# Reading a Binding Site on a Streptomyces Response Regulator

An arginine on a helix is the residue to notice first at this site: it is long, positively charged, and surrounded by greasy and polar neighbors, so it invites an acidic partner. It belongs to a response regulator transcription factor from Streptomyces, a member of a family that controls gene expression in response to signals. The binder is a small helical protein. Every structure and every effect on binding described here is a computed estimate, and none has been tested in the laboratory.

Target sequence: MTAPARPGGQLSDLETQVLRLSATGMTIAAIARALGSTPTAVQDARHRLMAKLGALNMTHAVHIGHGVGLLWRDCQGDRASYLRHLHRGEPTHVACRAANARHTAEQRAGLLA

Starting binder sequence: MSEKNRFKLSANFGAFMDDLDLYLAILEEQRDKAKAAGGDGGKIEQARRNVEAAPRNFARKVEQFLERYEEIMRAVEEEERQ

Backbone model:
């Protein structure tokens, strides 16, 4: 397997999803349901992401995530971010894909100019 | 009080709220498992015992929170004497 390791202890995909869902104010129970996972798995991901970010709690982890660009530089969860990812040949994310899907649905329904 | 100690108090409270979030999620999960047991007495009793263990685990987190809180407040009192 030659898939690149994330430099400097980058978050796994699960850890990134947990961080981003936490940033929207979701509880562990809600995150677990959204991801089809368990509260224990979400807590394990929280532990690992906090260790990697040097965070004291999840609120602090969200603050750090914004500061290092994990939440806004890579993706703001909006359609503009989705289009930027496509332009750069980067992976898209759940939130920005959802924003694009909403826009596409509104276009097909004639709700956008 | 200094901004450093104010941050420590907020951080300790945030860590406690994370622990509470986990506790409530575990309780919800065990309640859902008991419902899915469909009246099976053995499964209902197991879910009840798991629910009873969760308060003891959370009580340890409360003790940790209080210990950190007291440590921070001693530092605040020392600053105010100066």
């Amino acid at each position: 397997m030659t898939a690149p390791a994330r430099p400097g202890g980058q978050l796994s995909d699960l850890e990134t999803q947990v961080l981003r869902l936490s940033a929207t104010g979701m509880t562990i129970a809600a995150i677990a349901r959204a991801l089809g996972s368990t509260p224990t798995a979400v807590q394990d991901a929280r532990h690992r992401l906090m260790a990697k970010l040097g965070a004291l709690n999840m609120t602090h982890a969200v603050h750090i995530g914004h500061g290092v660009g994990l939440l806004w530089r890579d993706c703001q969860g909006d359609r503009a971010s989705y289009l930027r990812h496509l332009h750069r040949g980067e992976p898209t994310h759940v939130a920005c894909r959802a924003a694009n899907a909403r826009h596409t649905a509104e276009q097909r329904a004639g709700l956008l100019a | 009080m200094s901004e450093k100690n104010r941050f420590k108090l907020s951080a300790n409270f945030g860590a406690f709220m994370d622990d509470l979030d986990l506790y409530l999620a575990i309780l919800e999960e065990q309640r859902d498992k008991a419902k899915a047991a469909g009246g099976d007495g053995g499964k209902i009793e197991q879910a009840r015992r798991n629910v009873e263990a969760a308060p003891r685990n959370f009580a340890r987190k409360v003790e940790q929170f209080l210990e950190r809180y007291e440590e921070i407040m001693r530092a605040v009192e020392e600053e105010e004497r100066q």

The arginine is the target's Arg46. In the starting model, the binder's helix 1 makes the whole interface. Binder Asp21 forms a salt bridge with Arg46, and binder Glu28 forms one with the target's Arg33. Between and around these charges, binder Phe7 and Ala11 rest against the target's Leu56, while Leu22 and Ala25 cover a patch that includes Ile28. Binder Asp18 reaches the loop at Asn57 and Met58, and binder Glu29 sits against Pro39.

Each variant below carries one replacement and is compared with the template, meaning the best design so far. The starting binder is the first template.

## 1. Gly14 to Arg

Replacing Gly14 with Arg, on helix 1 of the binder, is predicted to impair binding strongly, so the template is kept. Gly14 has only a marginal contact with the target's Asn57. With Arg14 the model finds no dependable placement for the binder, so no new contacts can be read. A likely reason is bulk: arginine puts a long, charged side chain where there was none.

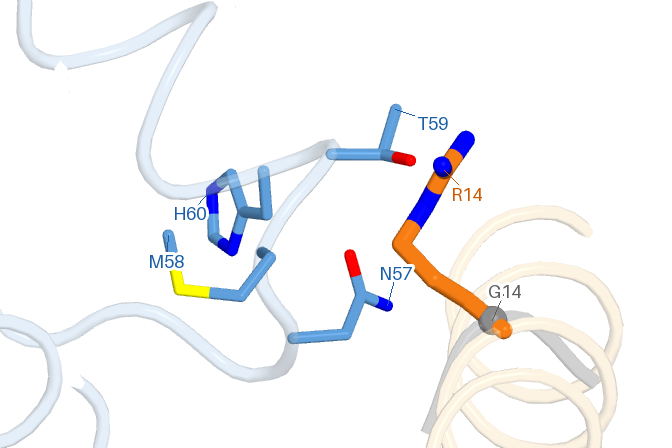
Gly14 to Arg, laid onto the template's pose, with the old side chain in gray, the new one in orange and the target's Asn57, Met58, Thr59 and His60 in blue. Each close-up shows one of several predicted models, with close polar atoms joined by dashes; some don't hold up in repeat predictions, and the text doesn't count them.

## 2. Asp21 to Gln

Asp21 to Gln, also on helix 1, is predicted to impair binding by a large margin, and the template stays. In the template, Asp21 touches the target's Thr27 and Ile28, its side chain hydrogen-bonds to the backbone of Ile28, and it forms the salt bridge with Arg46. The variant has no reliable pose. Glutamine is polar but uncharged, so it cannot replace that salt bridge, which probably contributes to the loss.

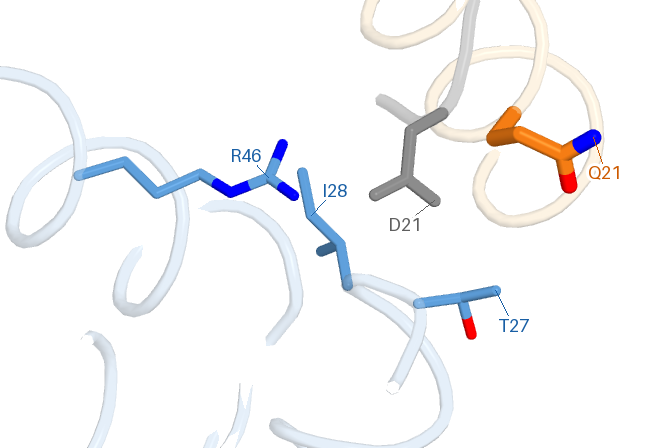
Asp21 to Gln, laid onto the template's pose, beside the target's Thr27, Ile28 and Arg46.

## 3. Ala15 to Tyr

With Tyr in place of Ala15 on helix 1, the variant is predicted to impair binding strongly; the template does not change. Ala15 only grazes the target's Leu56 and Asn57. Tyr15 leaves the model without a trustworthy arrangement of the two proteins. The large ring may simply need more room than this close approach allows.

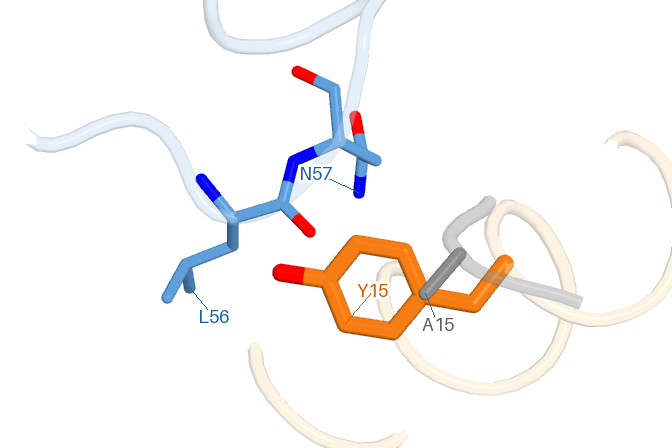
Ala15 to Tyr, laid onto the template's pose, near the target's Leu56 and Asn57.

## 4. Ala15 to Phe

The same position receives Phe, and again the replacement is predicted to impair binding greatly, leaving the template in place. The light touch of Ala15 on Leu56 and Asn57 is the starting point, and no settled pose replaces it. Phenylalanine lacks tyrosine's hydroxyl yet fares just as badly, which suggests that size, more than polarity, is the problem here.

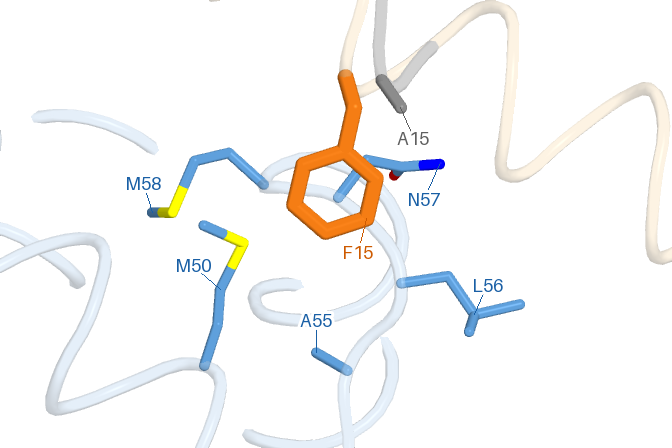
Ala15 to Phe, laid onto the template's pose, with the target's Met50, Ala55, Leu56, Asn57 and Met58.

## 5. Phe7 to Leu

Phe7 to Leu, near the start of helix 1, is predicted to impair binding severely, and the template is retained. Phe7 lies against the target's Leu56. Leucine is also greasy, but it is smaller and has no aromatic ring, and the model no longer places the binder with any certainty. The inference is that Leu56 needs the broader surface of the ring.

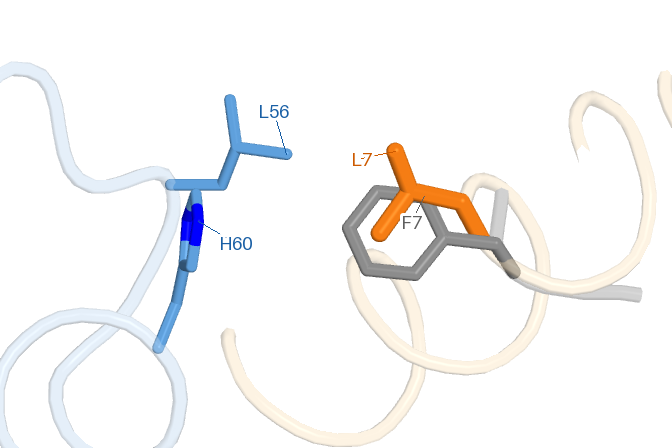
Phe7 to Leu, with the target's Leu56 and His60.

## 6. Ala25 to Ile

Exchanging Ala25 for Ile, in the middle of helix 1, is predicted to impair binding by a wide margin. The template is unchanged. Ala25 sits against the target's Ile28, Ala29 and Pro39, a greasy surface that might seem to welcome a larger greasy side chain. Yet the variant has no dependable pose, so the likelier reading is that the space is too tight for isoleucine.

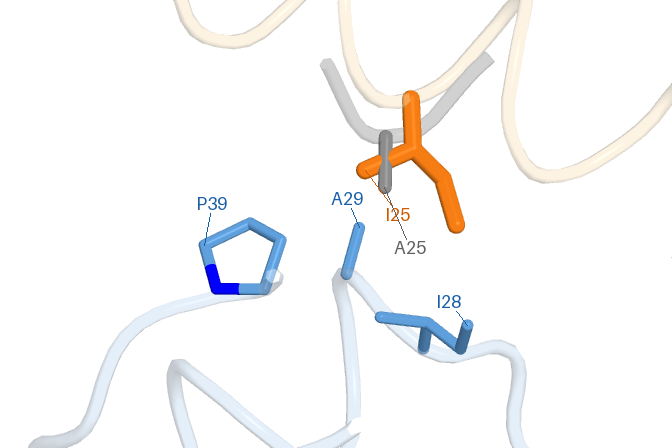
Ala25 to Ile, laid onto the template's pose, against the target's Ile28, Ala29 and Pro39.

## 7. Leu22 to Lys

Leu22 to Lys, on helix 1, is predicted to impair binding strongly, and the template carries on as before. Leu22 contacts the target's Ile28 and Gln43. Lysine brings a positive charge to a spot where a greasy side chain meets Ile28, a poor match that may explain why the model loses its confident placement.

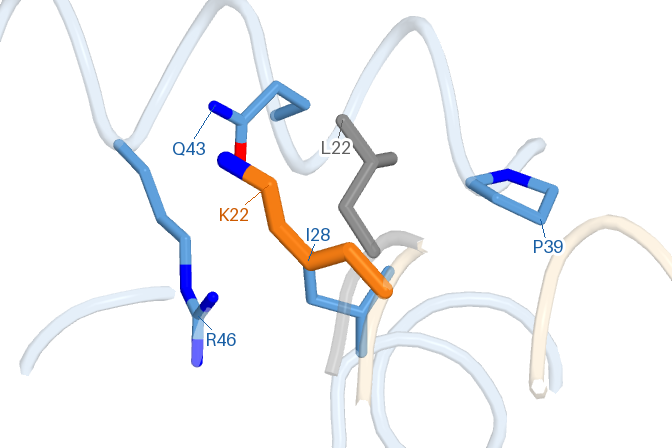
Leu22 to Lys, laid onto the template's pose, near the target's Ile28, Pro39, Gln43 and Arg46.

## 8. Leu22 to Phe

At the same position, Phe is predicted to improve binding clearly, and this variant becomes the new template. Where Leu22 touches the target's Ile28 and Gln43, Phe22 keeps both and adds Pro39 and Thr40. The larger aromatic side chain probably helps by covering more of this mostly greasy patch.

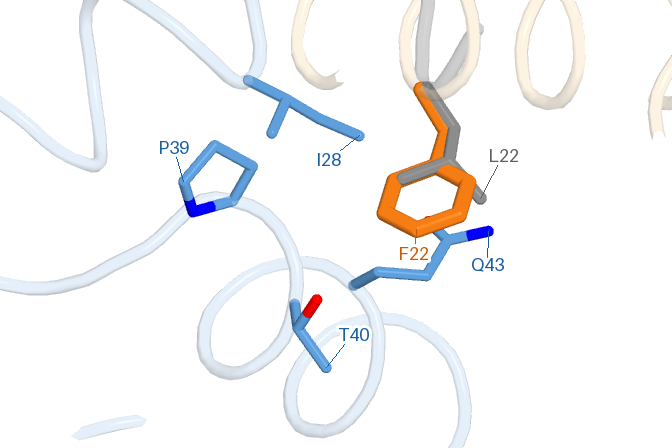
Leu22 to Phe, with the target's Ile28, Pro39, Thr40 and Gln43.

## 9. Asn5 to Leu

Made on the Phe22 template, Asn5 to Leu is predicted to leave binding about the same, so the template stands. Position 5 lies near the beginning of helix 1, and neither Asn5 nor Leu5 has a steady contact with the target. Trading a polar side chain for a greasy one has little to act on there.

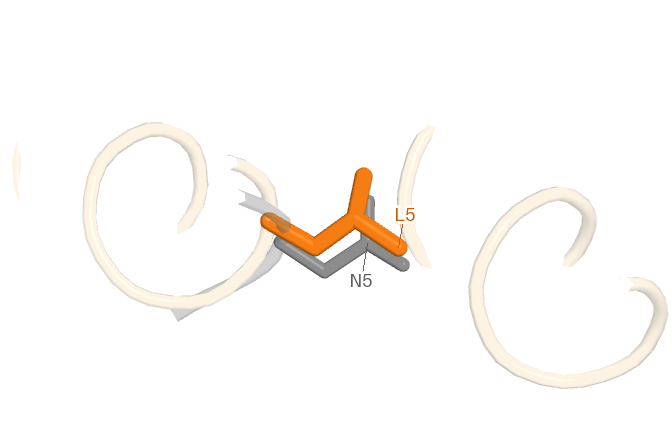
Asn5 to Leu, with no target residue close enough to be drawn.

## 10. Phe22 to Val

Phe22 to Val is predicted to impair binding strongly, and the template keeps its Phe. Phe22 rests on the target's Ile28, Pro39, Thr40 and Gln43; Val22 holds on to Gln43 alone. Valine is greasy too, but short, and its lack of reach is the probable cause.

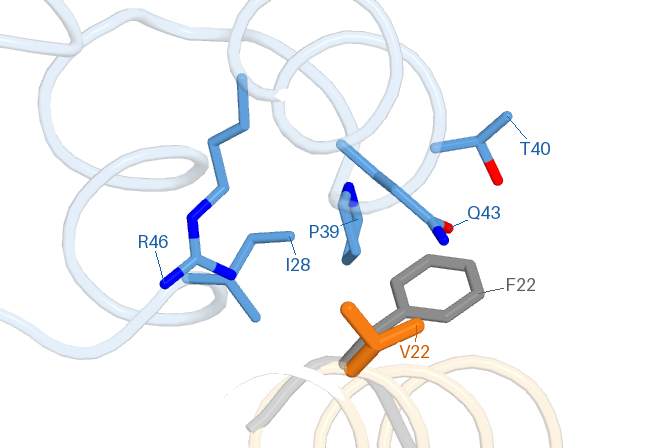
Phe22 to Val, with the target's Ile28, Pro39, Thr40, Gln43 and Arg46.

## 11. Asp18 to Glu

Asp18 to Glu, on helix 1, keeps the negative charge, yet it is predicted to impair binding by a large margin. The template remains. In the current template, Asp18 touches the target's Arg46, Asn57 and Met58, forms a salt bridge with Arg46, and its side chain hydrogen-bonds to the backbone of Met58. Glu18 keeps the contacts with Asn57 and Met58, including that hydrogen bond, but loses Arg46 altogether. The lost salt bridge is a plausible reason, and it shows that the right charge on a longer side chain is not always an equal substitute.

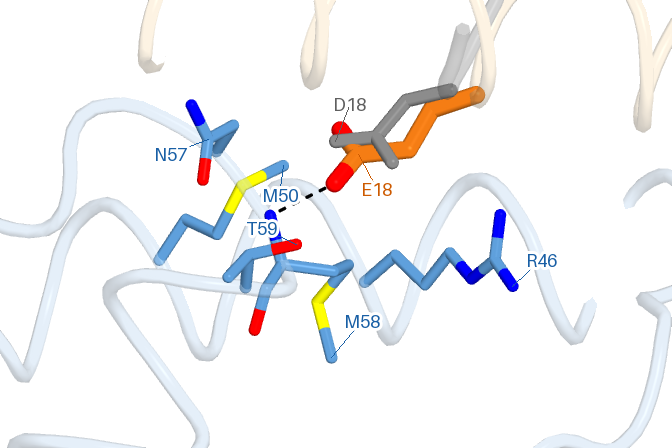
Asp18 to Glu, with the target's Arg46, Met50, Asn57, Met58 and Thr59.

## 12. Ala25 to Asn

Ala25 to Asn is predicted to impair binding strongly, with no change to the template. Ala25 still sits against the target's Ile28, Ala29 and Pro39, and the model cannot settle on a pose for the variant. Asparagine is both larger and more polar than alanine. Because the larger, greasy Ile also fails here, size is the reason that fits both variants, though polarity may add to it.

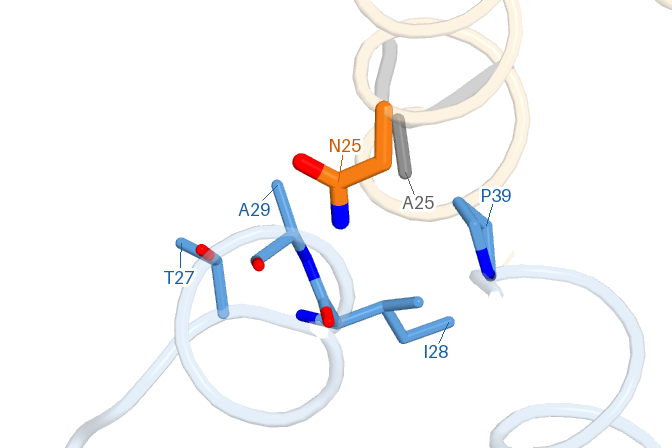
Ala25 to Asn, laid onto the template's pose, near the target's Thr27, Ile28, Ala29 and Pro39.

## 13. Phe22 to Met

Replacing Phe22 with Met is predicted to make almost no difference to binding, and the template is kept. Met22 retains the target's Ile28, Pro39 and Gln43 and gives up only Thr40. Methionine is long and greasy, so it can probably cover the same patch without a ring. The contact with Thr40 appears dispensable.

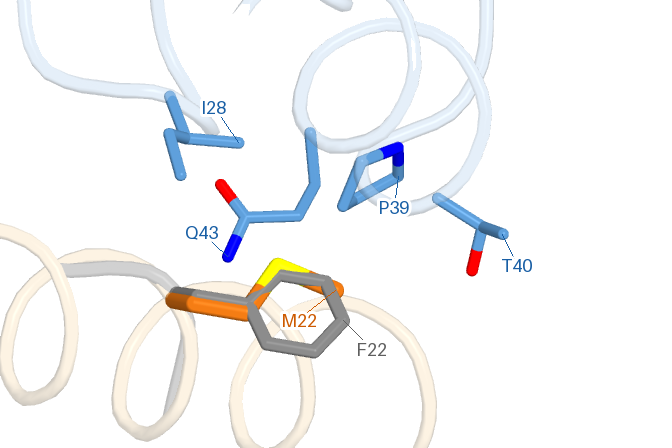
Phe22 to Met, with the target's Ile28, Pro39, Thr40 and Gln43.

## 14. Ala75 to Glu

Ala75 to Glu, toward the far end of helix 2, is predicted to have no appreciable effect on binding, and the template does not move. Neither side chain has a steady contact with the target. Adding a negative charge this far from the interface seems to matter little.

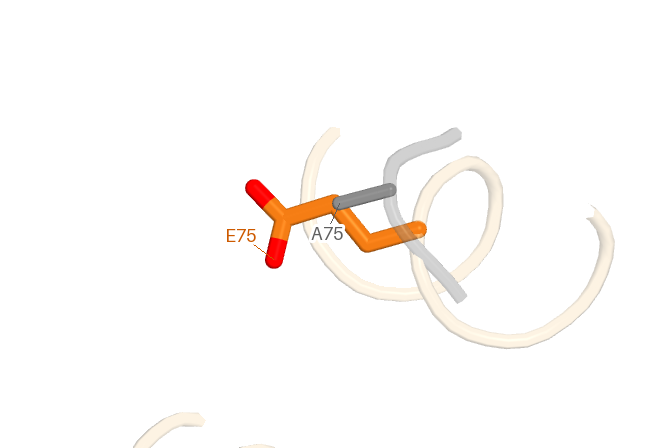
Ala75 to Glu, with no target residue close enough to be drawn.

## 15. Phe22 to Tyr

Phe22 to Tyr is predicted to leave binding essentially unchanged, so Phe stays in the template. Tyr22 keeps the target's Ile28, Pro39 and Gln43 while losing Thr40, the same pattern as Met22. Tyrosine retains the aromatic ring, and its added hydroxyl is evidently tolerated, with no clear gain.

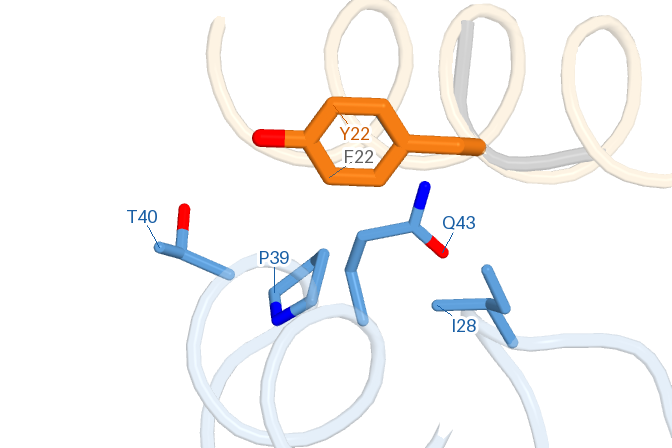
Phe22 to Tyr, with the target's Ile28, Pro39, Thr40 and Gln43.

## 16. Ala25 to Ile, on the Phe22 template

Ala25 to Ile returns, now beside Phe22 rather than Leu22, and is again predicted to impair binding strongly. The template is unaltered. Ala25 keeps its place against the target's Ile28, Ala29 and Pro39, and Ile25 again yields no reliable pose. The change of neighbor does not rescue it, consistent with a space that suits only a small side chain.

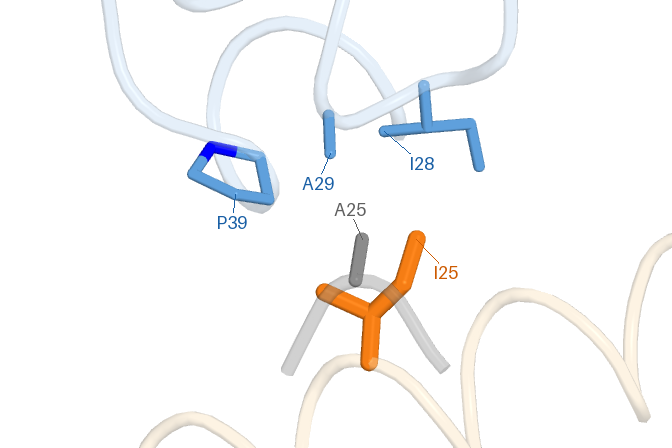
Ala25 to Ile on the Phe22 template, with the target's Ile28, Ala29 and Pro39.

## 17. Gln46 to Lys

Binder Gln46, on helix 2, becomes Lys, and binding is predicted to stay about the same. The template is retained. This residue is not to be confused with the target's Arg46: it has no steady contact with the target, before or after. Its new positive charge has no evident partner across the interface.

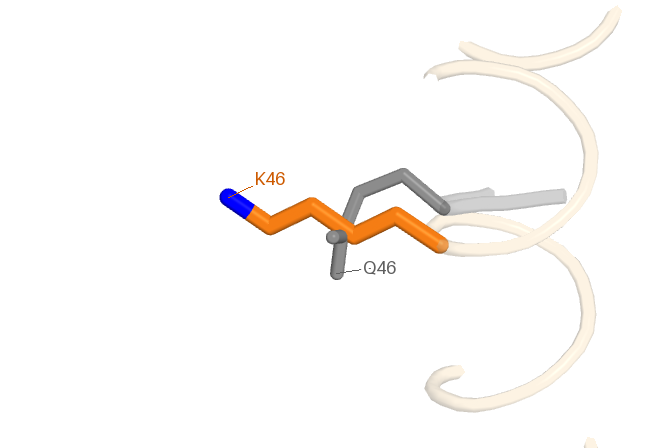
Gln46 to Lys in the binder, with no target residue close enough to be drawn.

## 18. Pro55 to His

Pro55 to His, on helix 2, is predicted to improve binding by a large margin, and the variant becomes the template. The contacts do not explain this, since neither Pro55 nor His55 steadily touches the target. Proline fits poorly within helices, so the replacement may act through the binder's own fold, but that remains a guess.

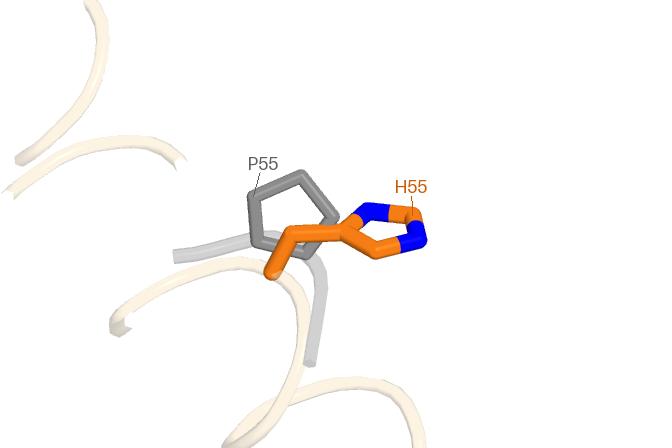
Pro55 to His, with no target residue close enough to be drawn.

## The resulting design

The overall best design is the starting binder with Leu22 to Phe and Pro55 to His, and it is predicted to bind far better than the starting binder.

Final binder sequence: MSEKNRFKLSANFGAFMDDLDFYLAILEEQRDKAKAAGGDGGKIEQARRNVEAAHRNFARKVEQFLERYEEIMRAVEEEERQ

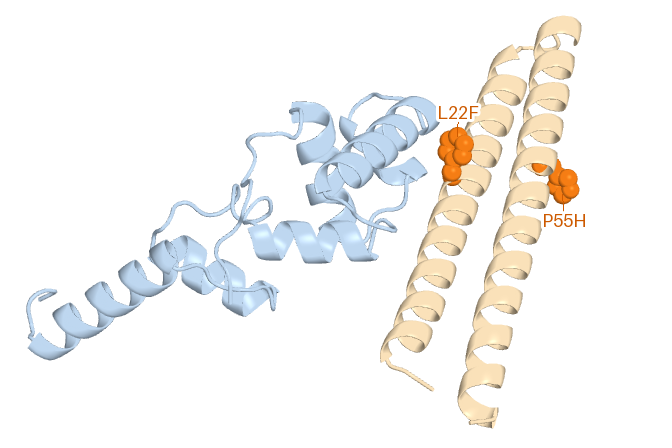
The whole final complex, with the target in pale blue, the binder in pale orange, and the side chains that differ from the start as orange spheres.

## What this target wants from a binder

The predictions favor a single helix that matches the site's charges and its greasy patches in turn. For the target's Arg46, they favor aspartate at binder positions 18 and 21. Glutamate at 18 loses the salt bridge, and uncharged glutamine at 21 cannot form one. Binder Glu28 pairs with the target's Arg33 in the final model, but no variant tests it.

Opposite Ile28, Pro39 and Gln43, position 22 calls for a long or broad, largely greasy side chain. Phe, Met and Tyr are predicted to be about equal, Leu is weaker, and Val and Lys are much worse. At position 7, the target's Leu56 favors Phe over Leu.

Small residues matter just as much. Position 25 favors Ala over both Ile and Asn, position 15 favors Ala over Phe and Tyr, and position 14 favors Gly over Arg, the only alternative tried there. Filling these close approaches with bulk is the clearest thing to avoid. Binder Ala11 and Glu29 also touch the target, but their importance is untested.

Away from the interface, changes at positions 5, 46 and 75 are predicted to matter little, while His at position 55 helps greatly for reasons the contacts do not reveal. Distance from the target is therefore no guarantee that a residue is unimportant.